The target is a carboxypeptidase regulatory-like domain-containing protein from Cytophagales.

Target sequence: MKHLFIPILVFFVISCKSMQAQKIEQGITGTVRWYEGNMMPGPDTKTNEGQAVEREIHIYELVTMQAAHREGELYKDVPSKLVTTIMTDRSGNFSVSLPPGRYSLFTKEEDGLFANTFDGEGNINPVTVKEGKVTEVKININYKAYY

Starting binder: SLKLIKRNLIKAEIHIMEAENHATRGKRRLKKIEKEEPHNGKKGEEEKEERKENLIKHTIQHVLYHIAMALFYILLALYIYLEEQ

All structures here are computed, and every effect on binding is a prediction, not a measurement.

## Mutant 1

R29->E/L64->A gives a far better predicted binder. On the binder's first helix, E29 still rests against target Y146 but gives up the arginine's hydrogen bond. Nearby, binder H22 and R25 pick up target Y147, and binder R28 meets target K144. Removing a positive charge may help this arginine-rich stretch settle, though the change at 64, outside the interface, could also contribute. This becomes the parent.

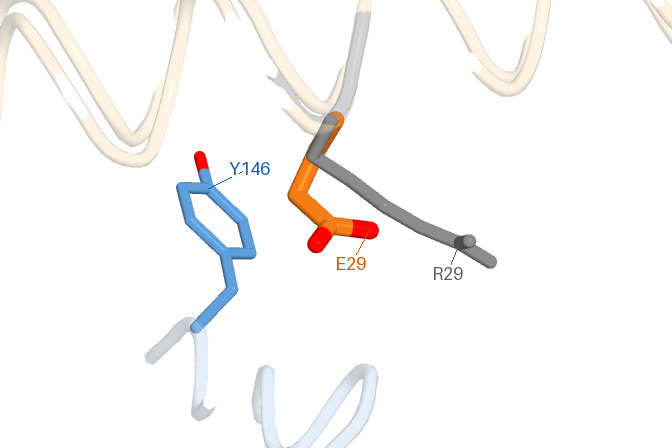
R29->E beside target Y146, with the old side chain gray, the new one orange and the target blue. These views use one predicted model apiece and draw its polar contacts as dashes; the discussion ignores those that don't recur across predictions.

## Mutant 2

N21->E/T59->Y is predicted to be severely damaging. In the parent, N21 hydrogen-bonds to target R70 and lies against target E73, while T59 on the second helix hydrogen-bonds to target Y146. The mutant cannot be placed reliably, so charge repulsion at 21 and crowding at 59 are only possibilities.

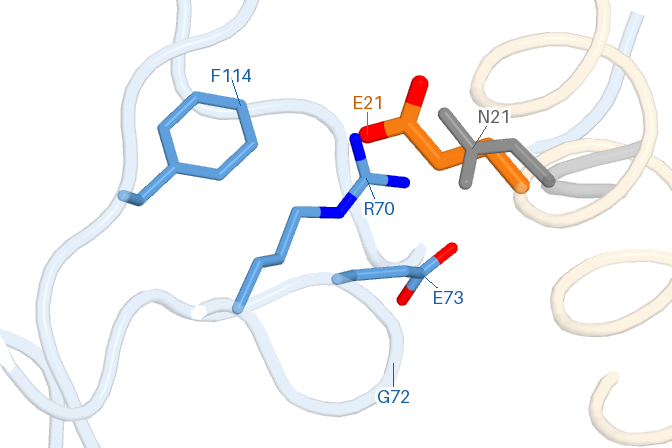
N21->E with target R70, G72, E73 and F114.

## Mutant 3

With T24->S/H58->N, the design is a better predicted binder, and both changes carry forward. Binder position 24 has no lasting target contact in either form, and N58 sits against target M40 as the histidine did. Binder R25 even loses its hydrogen bond to target Y147, so the contacts leave the gain unexplained.

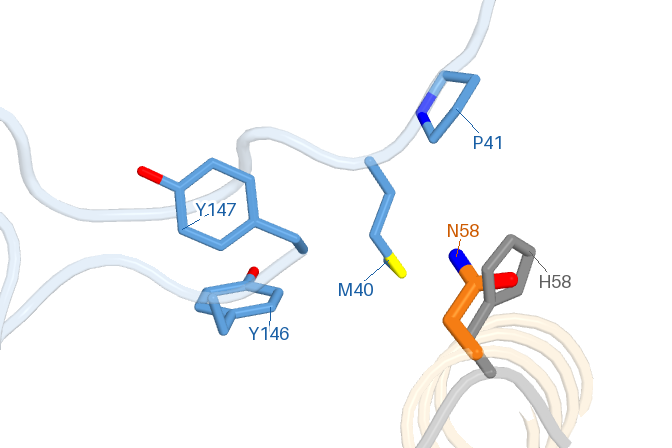
H58->N with target M40, P41, Y146 and Y147.

## Mutant 4

R7->Y/I14->S makes a much poorer predicted binder, with no dependable docking. The parent's R7 forms a salt bridge with target E121, and its I14 nestles against target M65 and F118. Tyrosine removes the charge, and serine is too small and polar to cover a hydrophobic patch well. Either could be responsible.

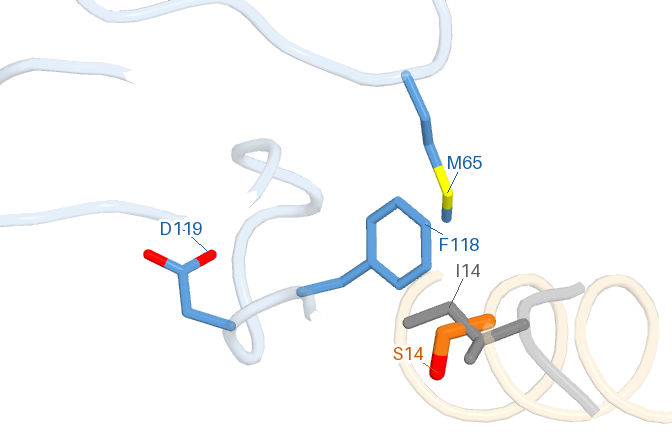
I14->S with target M65, F118 and D119.

## Mutant 5

The prediction for R25->A/H62->S is heavy damage. Binder R25 pairs with target E73, whereas alanine only grazes target A145 and Y146. Binder H62 leans on target Y147 and hydrogen-bonds to its backbone, whereas serine scarcely reaches it. Both replacements seem too short for these sites.

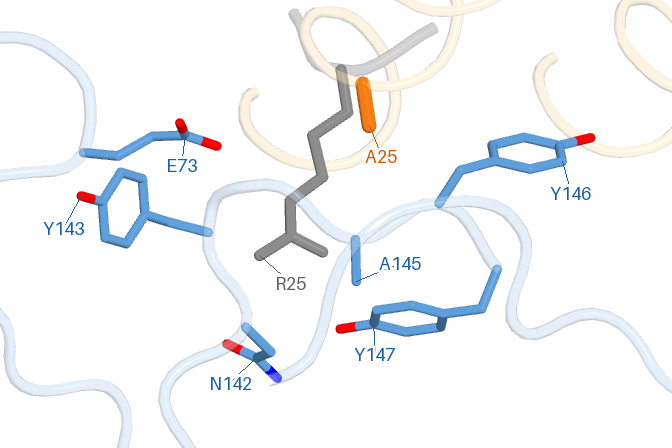
R25->A with target E73, A145, Y146 and their neighbors.

## Mutant 6

M17->E/N21->K is a far poorer predicted binder and has no trustworthy placement. The parent's M17 lies across target M65, R70 and F118. Glutamate would bring a charge onto that largely greasy surface, while lysine at binder position 21 would replace a hydrogen bond to target R70 with a like charge.

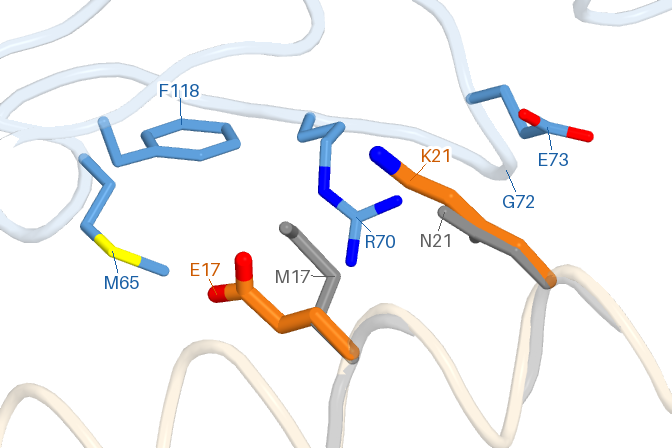
M17->E/N21->K laid onto the parent's pose, with target M65, R70, E73 and F118.

## Mutant 7

E29->Q/L55->I is predicted to be tolerated, with essentially no net effect. Both binder positions stay against target Y146, and I55 adds a backbone hydrogen bond to it. Binder R25 and N58 also gain hydrogen bonds, but binder R28 lets go of target K144 and A145. The gains and losses may cancel, and the parent is kept.

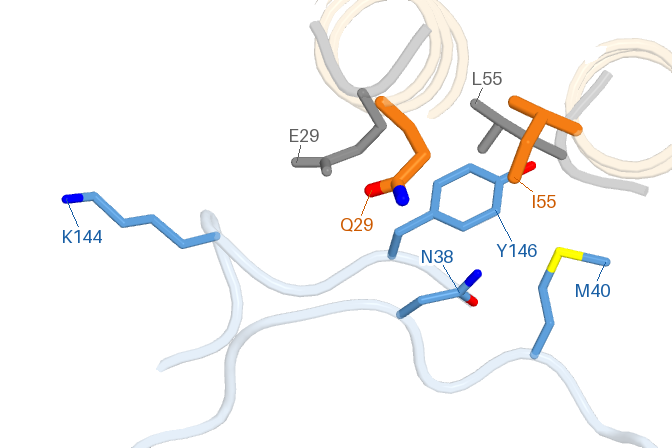
E29->Q/L55->I with target N38, M40, K144 and Y146.

## Mutant 8

The pair I10->T/I60->K is predicted to be advantageous. Binder T10 keeps the contact with target E121 and adds G120, and a small polar residue plausibly suits this acidic loop. Binder position 60 stays off the interface, while binder E20 gains a salt bridge to target R70. Neither change can be credited alone, and both enter the parent.

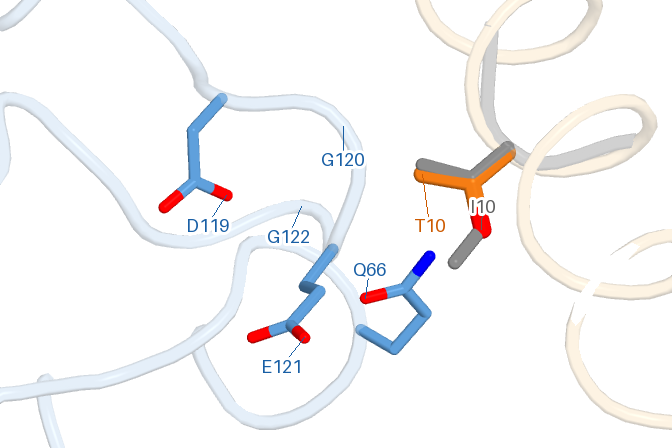
I10->T with target Q66 and D119 through G122.

## Mutant 9

R25->L/N58->L yields a much poorer predicted binder. Both leucines find company: L25 against target A145 and Y146, and L58 against target Y147 as well as M40. However, position 25 loses its salt bridge to target E73. Binder R28 takes over that pairing and releases target K144, suggesting that the added hydrophobic contact does not repay the disturbed polar network.

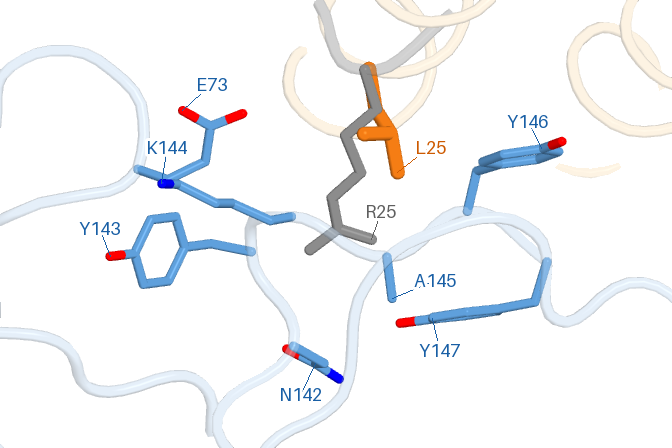
R25->L with target E73 and N142 through Y147.

## Mutant 10

T10->H/R28->I is strongly damaging in the prediction, leaving the binding mode uncertain. The parent's R28 hydrogen-bonds to the backbone of target Y143, K144 and A145, which an isoleucine side chain cannot do. Histidine may also fit poorly where binder T10 meets target G120 and E121.

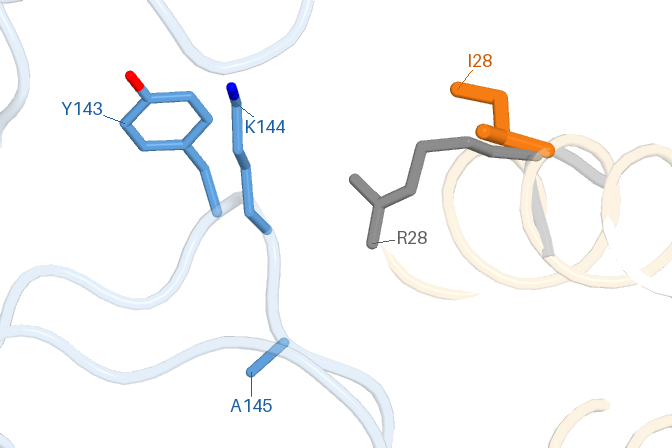
R28->I laid onto the parent's pose, with target Y143, K144 and A145.

## Mutant 11

K3->Y/M17->W produces a poorer predicted binder. Binder position 3 only brushes target E121 either way. W17 retains methionine's contacts with target M65, R70 and F118 and adds N116, but binder N21 loses its hydrogen bond to target R70. The bulky ring may disturb that neighboring interaction.

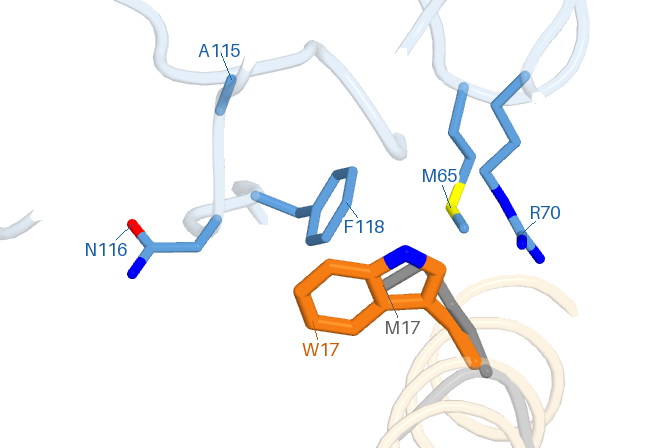
M17->W with target M65, R70, N116 and F118.

## Mutant 12

For I14->K/H62->I, the predicted damage is large, and no convincing complex emerges. Lysine would put a charge where binder I14 covers target M65 and F118. Isoleucine lacks the ring and polar nitrogens that binder H62 offers target Y147. The two effects cannot be separated here.

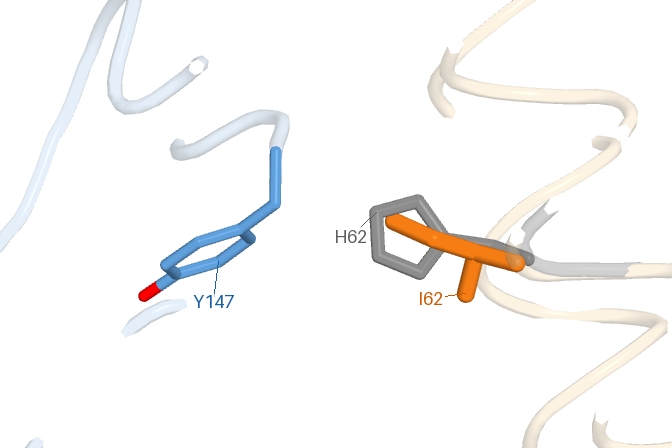
H62->I laid onto the parent's pose, beside target Y147.

## Mutant 13

N21->E/N54->R is a poorer predicted binder. Binder E21 turns the hydrogen bond with target R70 into a salt bridge, and position 54 trades a glancing contact with target M40 for a salt bridge to target D44. Yet E21 also sits near the negative target E73, and binder E20 loses its own pairing with R70. Neutral asparagine probably suits a site between opposite charges better.

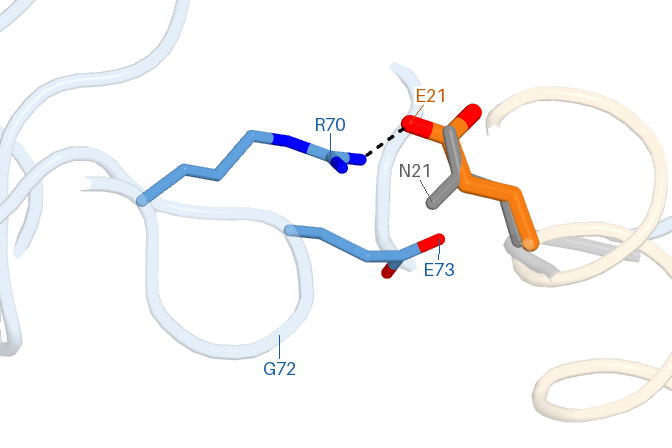
N21->E with target R70, G72 and E73.

## Mutant 14

N21->K/R25->I is predicted to be very damaging. Unlike asparagine, binder K21 hardly engages target R70 or E73. Binder I25 touches target E73 and Y146 but cannot replace the salt bridge, and binder R28 loses its hold on target K144 and A145. These polar contacts appear to depend on one another.

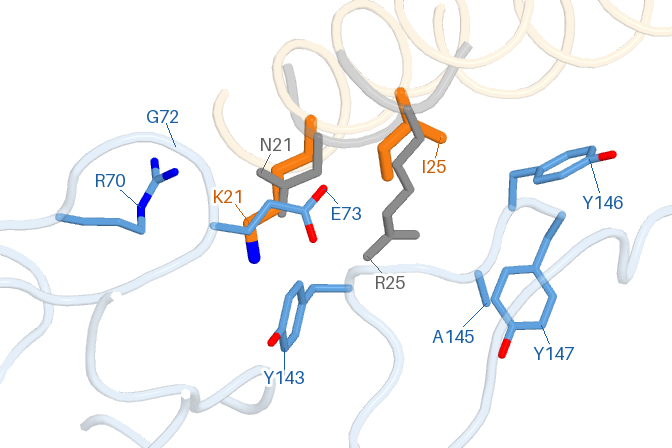
N21->K/R25->I with target R70, E73, Y146 and nearby residues.

## Mutant 15

Combining E13->F/R25->V gives a far poorer predicted binder whose position on the target is unresolved. The parent's E13 lies against target M65 and hydrogen-bonds to target Q66. Phenylalanine cannot make that bond, and valine cannot pair with target E73 as R25 does, so both changes may contribute.

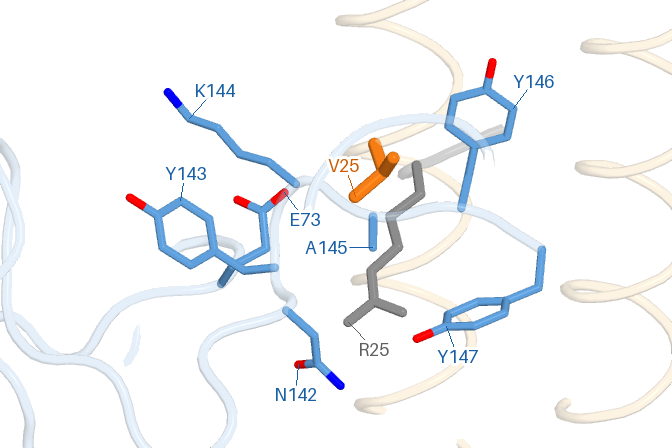
R25->V with target E73 and N142 through Y147.

## Mutant 16

R25->D/L55->I comes out as severely damaging to predicted binding, with no reliable arrangement. The change at binder position 55, against target Y146, is tolerated alongside E29->Q in mutant 7. Suspicion therefore falls on binder D25, which would face target E73 with a like charge in place of a salt bridge.

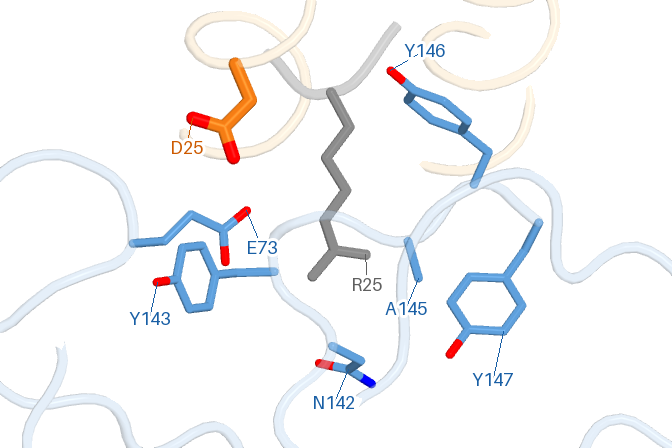
R25->D with target E73, Y143, A145 and Y146.

## Mutant 17

H22->F/R28->D is predicted to be damaging. Binder F22 makes fuller contact with target Y147 than histidine does, and binder E29 gains a hydrogen bond to target Y146. But D28 has no stable target contact, and losing arginine's bonds to the target backbone at Y143 through A145 probably outweighs those gains.

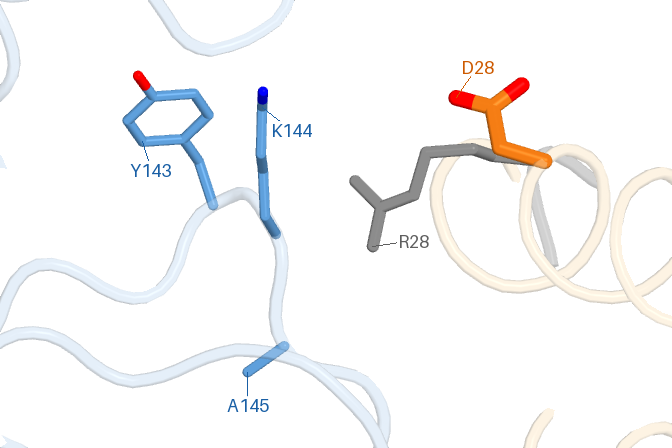
R28->D with target Y143, K144 and A145.

## Mutant 18

H22->Y/R28->K makes a poorer predicted binder. The new ring at binder position 22 again settles on target Y147, but K28 loses its grip on the target despite staying positive. This suggests that the site needs arginine's branched hydrogen-bond donor group, although a cost from the ring at 22 cannot be excluded.

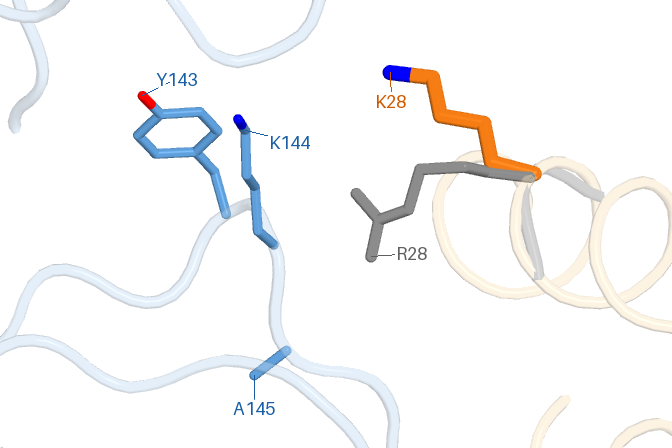
R28->K with target Y143, K144 and A145.

## What the target wants

The best design is mutant 8, a far better predicted binder than the start. It carries I10->T/T24->S/R29->E/H58->N/I60->K/L64->A.

Final binder: SLKLIKRNLTKAEIHIMEAENHASRGKRELKKIEKEEPHNGKKGEEEKEERKENLIKNTKQHVAYHIAMALFYILLALYIYLEEQ

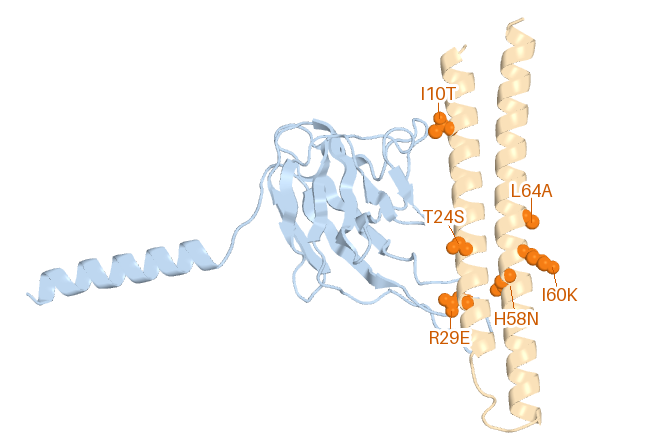
The final complex, with the target pale blue, the binder pale orange and side chains that differ from the start as orange spheres.

The predictions favor a first helix with moderately sized hydrophobic residues, I14 and M17, over target M65 and F118. Polar binder residues flank them: small T10 at target G120 and E121, E13 at target Q66, acidic E20 at target R70, and neutral N21 between target R70 and E73. Arginine is favored at binder position 25, to pair with target E73, and at 28, to bond to the target backbone from Y143 to A145.

Binder E29 and L55 cover target Y146, where glutamine and isoleucine are tolerated together. Farther along the second helix, N58 meets target M40, and H62 supplies a hydrogen-bonding ring for target Y147.

Because the changes come in pairs, individual preferences remain inferences. Still, the predictions argue against replacing either arginine, placing polar or charged residues on the hydrophobic patch, enlarging binder M17, charging binder position 21, or trading established polar bonds for extra hydrophobic contact.